Side-chain substitutions in a nanobody against an Aequorivita STAS/SEC14 protein

The starting design was a nanobody (VHH) modelled against a helix and neighbouring strand near the C-terminus of its target, a STAS/SEC14 domain-containing protein from Aequorivita. Nothing was measured at the bench: all structures and effects on binding were computed.

Target sequence: MEKKLLSDFCELYLYDTYSILRVFENQHIDIEKNDWIRANYKAHFGKRPFVVIADRRYPHTLDLDIYKNGKMRNKKGMAIVSTREAEKERALVEQKLFPHSFAFFEHLENARAWAQSFSFK

Starting nanobody: QLQLVESGGGLVQPGGSLRLSCEASGFIFSILFFGWYRQAPGKQRELVAFISPDSTTVYADSVKGRFTISRDNAKNTVYLQMNSLRPEDTAIYYCAAMLLIGSRPQQYWGKGTPVTVSS

Predicted structure:
Amino acid sequence: MEKKLLSDFCELYLYDTYSILRVFENQHIDIEKNDWIRANYKAHFGKRPFVVIADRRYPHTLDLDIYKNGKMRNKKGMAIVSTREAEKERALVEQKLFPHSFAFFEHLENARAWAQSFSFK
Amino acid sequence: QLQLVESGGGLVQPGGSLRLSCEASGFIFSILFFGWYRQAPGKQRELVAFISPDSTTVYADSVKGRFTISRDNAKNTVYLQMNSLRPEDTAIYYCAAMLLIGSRPQQYWGKGTPVTVSS
Repeated sequence: MEKKLLSDFCELYLYDTYSILRVFENQHIDIEKNDWIRANYKAHFGKRPFVVIADRRYPHTLDLDIYKNGKMRNKKGMAIVSTREAEKERALVEQKLFPHSFAFFEHLENARAWAQSFSFK
Repeated sequence: QLQLVESGGGLVQPGGSLRLSCEASGFIFSILFFGWYRQAPGKQRELVAFISPDSTTVYADSVKGRFTISRDNAKNTVYLQMNSLRPEDTAIYYCAAMLLIGSRPQQYWGKGTPVTVSS
């Protein structure tokens, strides 16, 4: 079942086994904002494994400490979606901080295909 | 009717290599997404490698740097090159194809090819 959430800093789309996160322009994602996102993942997925797609269509920044201090054991994969080279370079740094499957795509549909390819039984 | 036939599995010593093949027929190969999955006895099936129509690849952390997925559109074949094999790579390996239509994927599976890594 599909669910859509809106906050003052992001759109969050929740599907059976993956999410799409779209942060608004000029936002900075700190630990507090990431805690709100994680709370919604917990409410929707519970302990079920899931994958996150970060659809980075709008420029924004994030505190890389969210990878250390905001971990979720059932978050089994992550993809960054962007056509901007700067985001691809940032994704290479983030990949080193995330201990599970990590991907970069230029097209949202390819990321959705990848996310749906996970077999969570 | 899309059909997928895996081959290339077998018994190999630790540190060895195998190349798995997945021949696809009965559909337009170039628009399909492919994944190699594995399932060890008593474990859940897991995605180990993924390839999109544009040849973008993604790997599970446990195989990154050792396994390579590739596709040859002229031969309608997807490969998994497995190097530096370890006993924990022992599993039945499955090829799967995915066709996305909106938000509802259709997945098609091969029968699997067993891989045993043991001395």

Residues were numbered sequentially along each chain, not by an antibody scheme. At the centre, the binder's Phe50 in CDR2 lay against target Phe105, Ala113, Trp114 and Ser117. Binder Thr56 and Val58 covered the strand, while Asp54 hydrogen-bonded to target Asn110. CDR1 and CDR3 met the helix, and the framework reached the target's tail. This design was the first baseline.

Variant 1. T56R+Y59Q, both in CDR2, was predicted to diminish binding greatly. Binder Thr56 had rested on target Phe105, and the backbone of binder Tyr59 had hydrogen-bonded to target Ser101. The variant could not be placed reliably. A long, charged arginine may have suited that spot poorly, but neither substitution was tried alone.

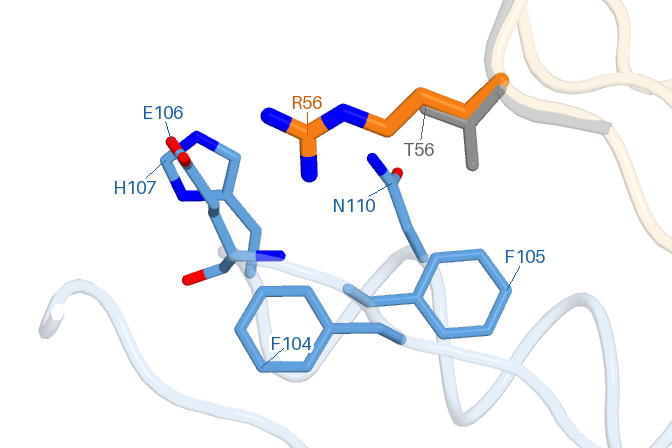
T56R near target Phe105 and His107, overlaid on the baseline pose, with the old side chain gray, the new one orange and target residues blue. Only one of the repeated predictions is pictured each time, with dashes for its possible hydrogen bonds; the text follows the consensus of the predictions, so the two can differ.

Variant 2. With F50W alone, predicted affinity was far lower. The binder's phenylalanine had fitted among target Phe105, Ala113, Trp114 and Ser117, whereas tryptophan gave no dependable binding geometry. Aromatic character was evidently not enough, and the larger double ring probably lacked room.

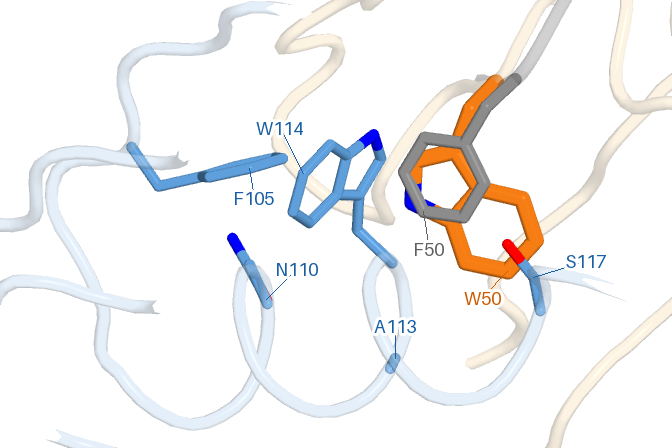
F50W among target Phe105, Ala113, Trp114 and Ser117.

Variant 3. F50G+D54R+T56E+L100V also had much lower predicted affinity. The binder lost its central ring and the aspartate that bonded to target Asn110, and gained a charge beside target Phe105. In CDR3, the leucine touching target Ala113 was shortened. No trustworthy complex emerged, and the blame could not be divided.

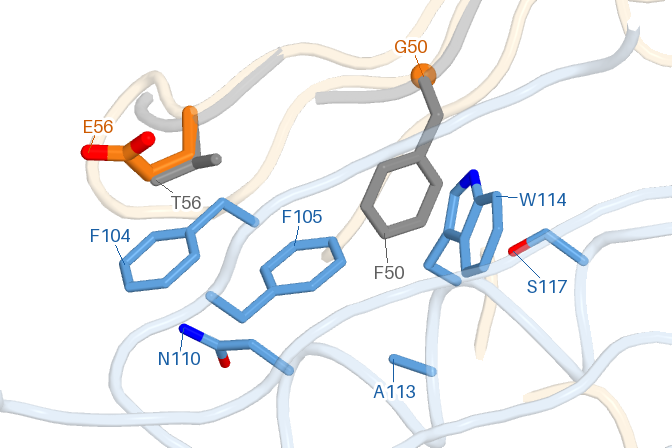
F50G and T56E near target Phe105 and Trp114, overlaid on the baseline pose.

Variant 4. F50P+D54Y was predicted to diminish binding sharply, and its placement was uncertain. Proline could hardly cover the surface around target Trp114 as phenylalanine had, and it tends to disturb strands. Tyrosine meanwhile replaced the small, charged partner of target Asn110.

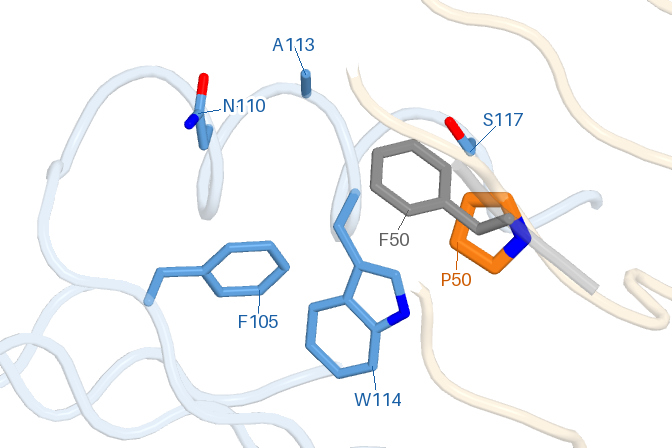
F50P facing target Ala113 and Trp114, overlaid on the baseline pose.

Variant 5. For F33H+F50L, predicted affinity was far below the baseline. Binder Phe33 in CDR1 had leaned on target Asn110 and Ala113, next to the patch under binder Phe50. With no convincing arrangement to inspect, either the more polar histidine or the smaller, nonaromatic leucine could have been responsible.

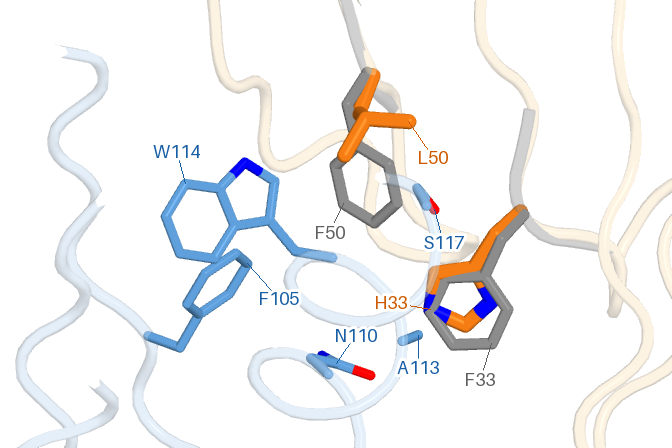
F33H and F50L near target Asn110, Ala113 and Trp114, overlaid on the baseline pose.

Variant 6. S52A, in CDR2, was predicted to boost binding and was carried forward. Both serine and alanine only grazed target Asn110. Elsewhere, binder Gln44 lost its packing against target Lys121, and binder Tyr59 its backbone bond to target Ser101, so the contacts did not explain the gain. Possibly alanine spared the cost of partly burying an unpaired hydroxyl.

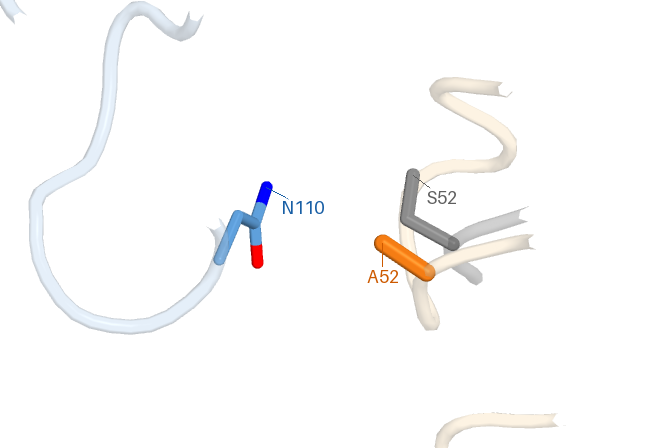
S52A beside target Asn110.

Variant 7. On this new baseline, F33D gave much lower predicted affinity. The binder's ring had covered target Asn110 and Ala113, and without it the nanobody found no reliable position. Aspartate probably paid heavily for shedding water against an alanine methyl group, and nearby target Glu109 may have repelled it.

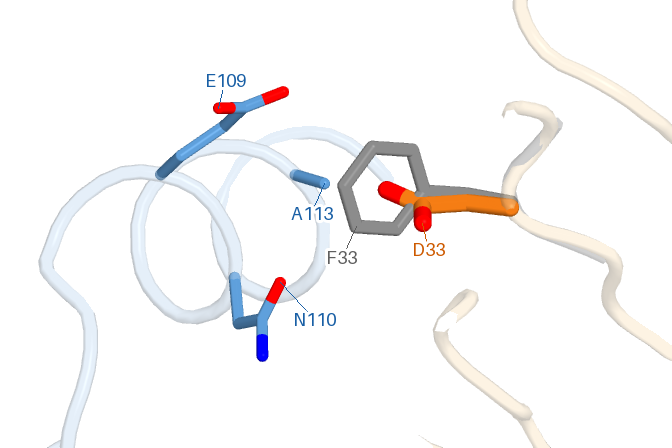
F33D near target Glu109, Asn110 and Ala113, overlaid on the baseline pose.

Variant 8. F33V+F50R+P53A+V58I was predicted to diminish binding severely. Both binder rings facing the helix were gone, and the valine against target Ala103, Phe105 and Trp114 was enlarged. Binder Pro53 had merely brushed target Asn110. Arginine in the hydrophobic centre was a plausible culprit, but the complex was too uncertain to tell.

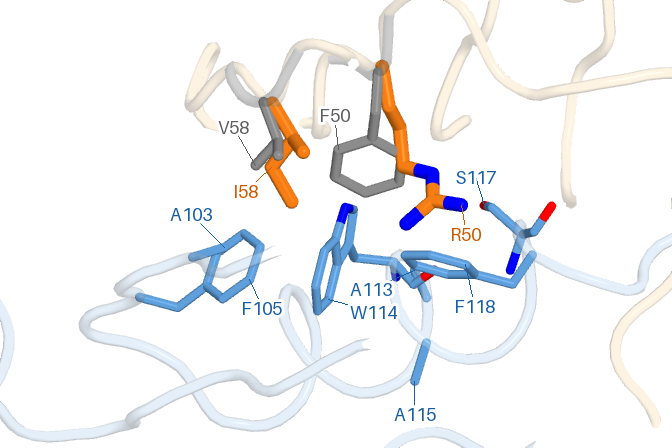
F50R and V58I near target Ala103, Phe105 and Trp114, overlaid on the baseline pose.

Variant 9. With S103T+Q107Y in CDR3, predicted affinity was higher, and both substitutions joined the baseline. Neither position had kept a consistent hold on the target before. Now binder Thr103 lay against target Arg112 and bonded through its own backbone to target Gln116, while binder Tyr107 hydrogen-bonded to that glutamine's backbone. The pair seemed to anchor CDR3 along the helix, though their shares were not separated.

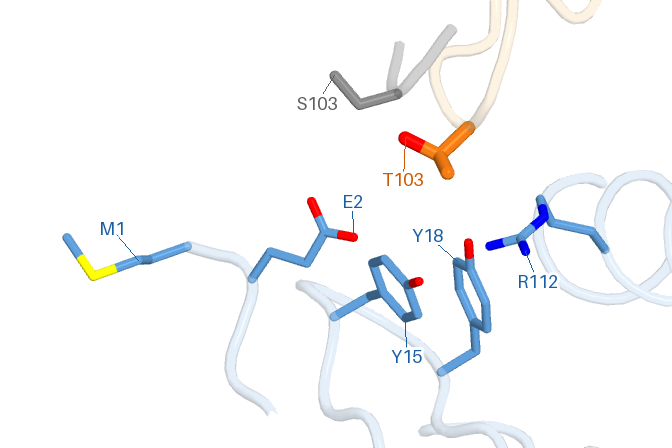
S103T with target Arg112, Tyr15 and Tyr18.

Variant 10. V58I+M98L left predicted affinity far lower. Binder Val58 had nestled against target Ala103, Phe105 and Trp114, and binder Met98 in CDR3 against target Ala113, Gln116 and Ser117. Both replacements were hydrophobic, yet no credible placement resulted, suggesting that shape mattered at one or both sites.

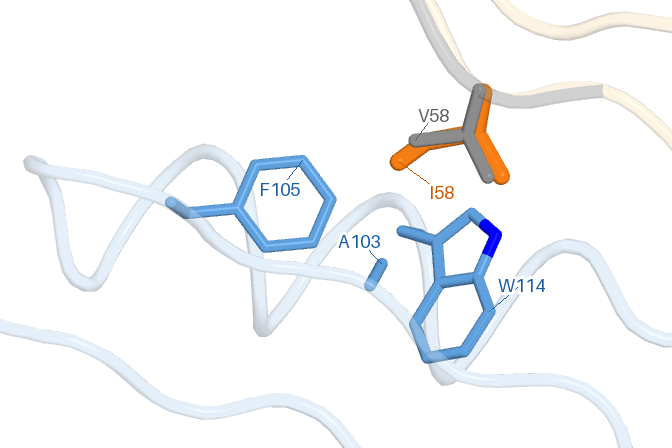
V58I against target Ala103, Phe105 and Trp114, overlaid on the baseline pose.

Variant 11. M98V+Y107N was likewise predicted to diminish binding greatly. Binder Val98 kept methionine's partners, but Asn107 lost the bond to the backbone of target Gln116. Binder Thr103 also let go of target Arg112 and Gln116, and framework Leu47 of target Ser117. The shorter side chains may have shifted how CDR3 sat.

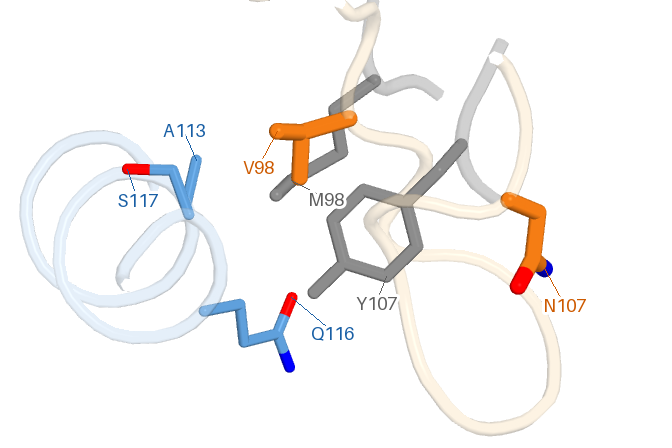
M98V and Y107N with target Ala113, Gln116 and Ser117.

Variant 12. F33L+I101V+P105L+Y107Q was predicted to boost binding and became the baseline. In CDR3, Pro105 had touched only target Gln116, whereas Leu105 spanned target Ala113, Gln116 and Ser117 and bonded through its backbone to Gln116. Leucine has the backbone NH that proline lacks, which may have helped, although the substitution was not isolated. Binder Leu33 kept target Asn110 and Ala113 but gave up Glu109, which Phe33 had by then reached. Binder Val101 made no lasting contact, and the restored Gln107 only skimmed target Ser117, forfeiting tyrosine's hydrogen bond. Elsewhere, binder Leu100 gained target Glu109, binder Met98 lost target Ala113 and Gln116, and binder Leu47 lost target Ser117.

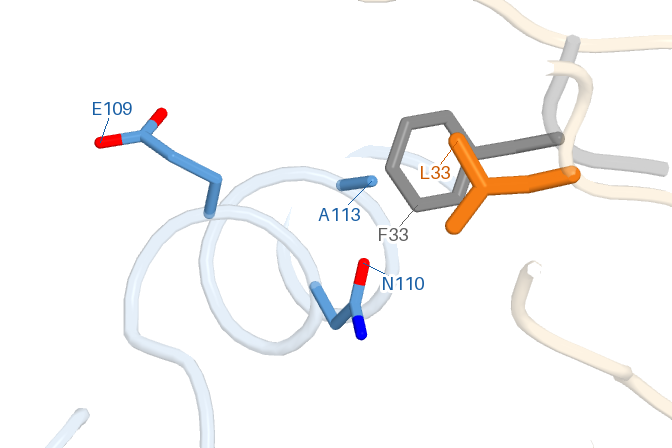
F33L beside target Glu109, Asn110 and Ala113.

Variant 13. L105N alone made predicted affinity much lower. Binder Asn105 retained the backbone bond to target Gln116 and even added a bond to the backbone of target Ala113, but it no longer reached Ser117. The extra hydrogen bond apparently could not replace leucine's nonpolar cover of the helix.

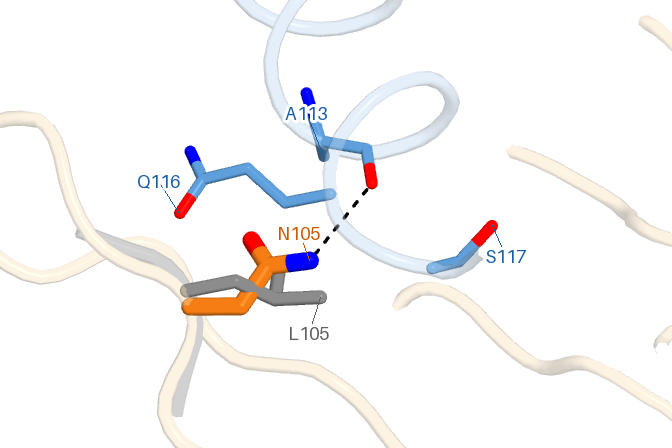
L105N against target Ala113, Gln116 and Ser117.

Variant 14. D54Y, this time by itself, was predicted to diminish binding steeply. Binder Asp54 had hydrogen-bonded to target Asn110, whereas tyrosine found no stable partner. Framework Leu47 regained target Ser117 without making up the loss. A short hydrogen-bond acceptor seemed to suit this polar edge.

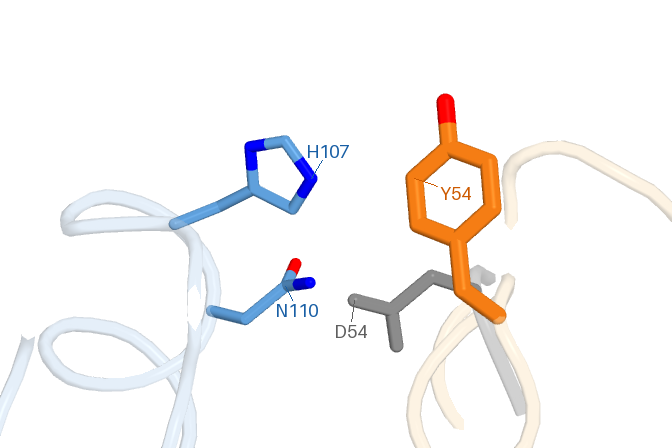
D54Y near target His107 and Asn110.

Variant 15. Predicted affinity was far lower for L33P+V58Q, which had no well-defined position on the target. Proline may have distorted CDR1 where leucine had met target Asn110 and Ala113. Glutamine brought a polar amide to the nonpolar patch of target Ala103, Phe105 and Trp114. Either could have done the damage.

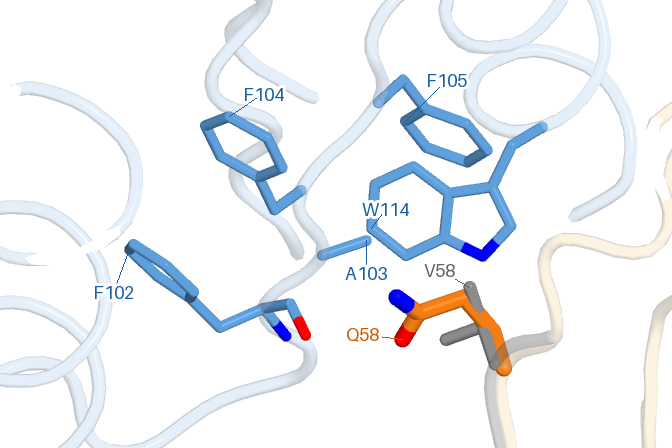
V58Q near target Ala103, Phe105 and Trp114, overlaid on the baseline pose.

Variant 16. A52H+P53L+D54N+T56H was predicted to diminish binding by a wide margin. In the baseline, binder Ala52 had settled against target Asn110, which binder Pro53 grazed and Asp54 bonded, while binder Thr56 lay on target Phe105. Larger side chains may have crowded this CDR2 turn, but the modelled complex was too doubtful to show it.

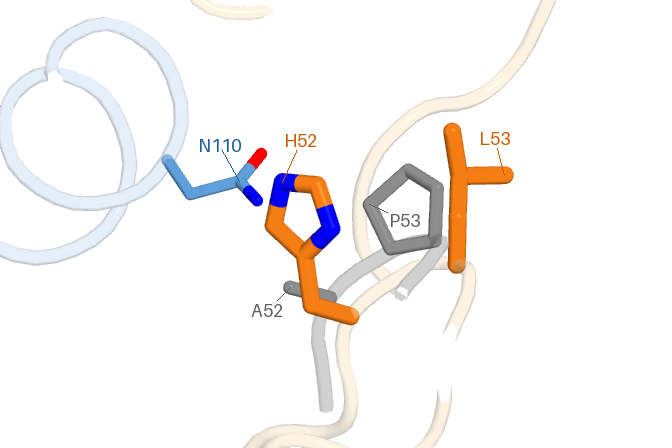
A52H and P53L around target Asn110, overlaid on the baseline pose.

The best design overall was variant 12, with a confidently modelled interface and far higher predicted affinity than the start. It carried F33L+S52A+I101V+S103T+P105L, with binder position 107 back at glutamine.

Final nanobody: QLQLVESGGGLVQPGGSLRLSCEASGFIFSILLFGWYRQAPGKQRELVAFIAPDSTTVYADSVKGRFTISRDNAKNTVYLQMNSLRPEDTAIYYCAAMLLVGTRLQQYWGKGTPVTVSS

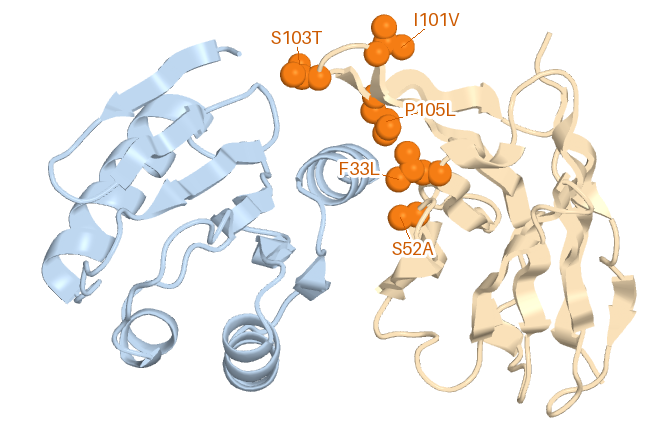
The final complex, with the target pale blue, the binder pale orange and side chains that differ from the start as orange spheres.

For this target, the predictions favored a closely fitted hydrophobic centre with hydrogen bonds around it. That meant phenylalanine at binder position 50 against target Phe105 and Trp114, and leucine or phenylalanine at binder position 33 over target Ala113. Beside target Asn110, they favored a small alanine at binder position 52 and a hydrogen-bonding aspartate at 54. The binder's compact Thr56 and Val58 looked worth keeping, although they were changed only alongside other positions.

In CDR3, the favored design laid Met98, Leu100, Thr103 and Leu105 along the helix, the last two bonding through their backbones to target Gln116. Framework Tyr37, Gln44 and Arg45 added hydrogen bonds at the helix end and tail. The clearest things to avoid in the binder were a larger ring at 50, a negative charge at 33, a bulky aromatic at 54 and a polar amide at 105. Every combination that shrank the side chain at 50 or enlarged the one at 58 also had far lower predicted affinity.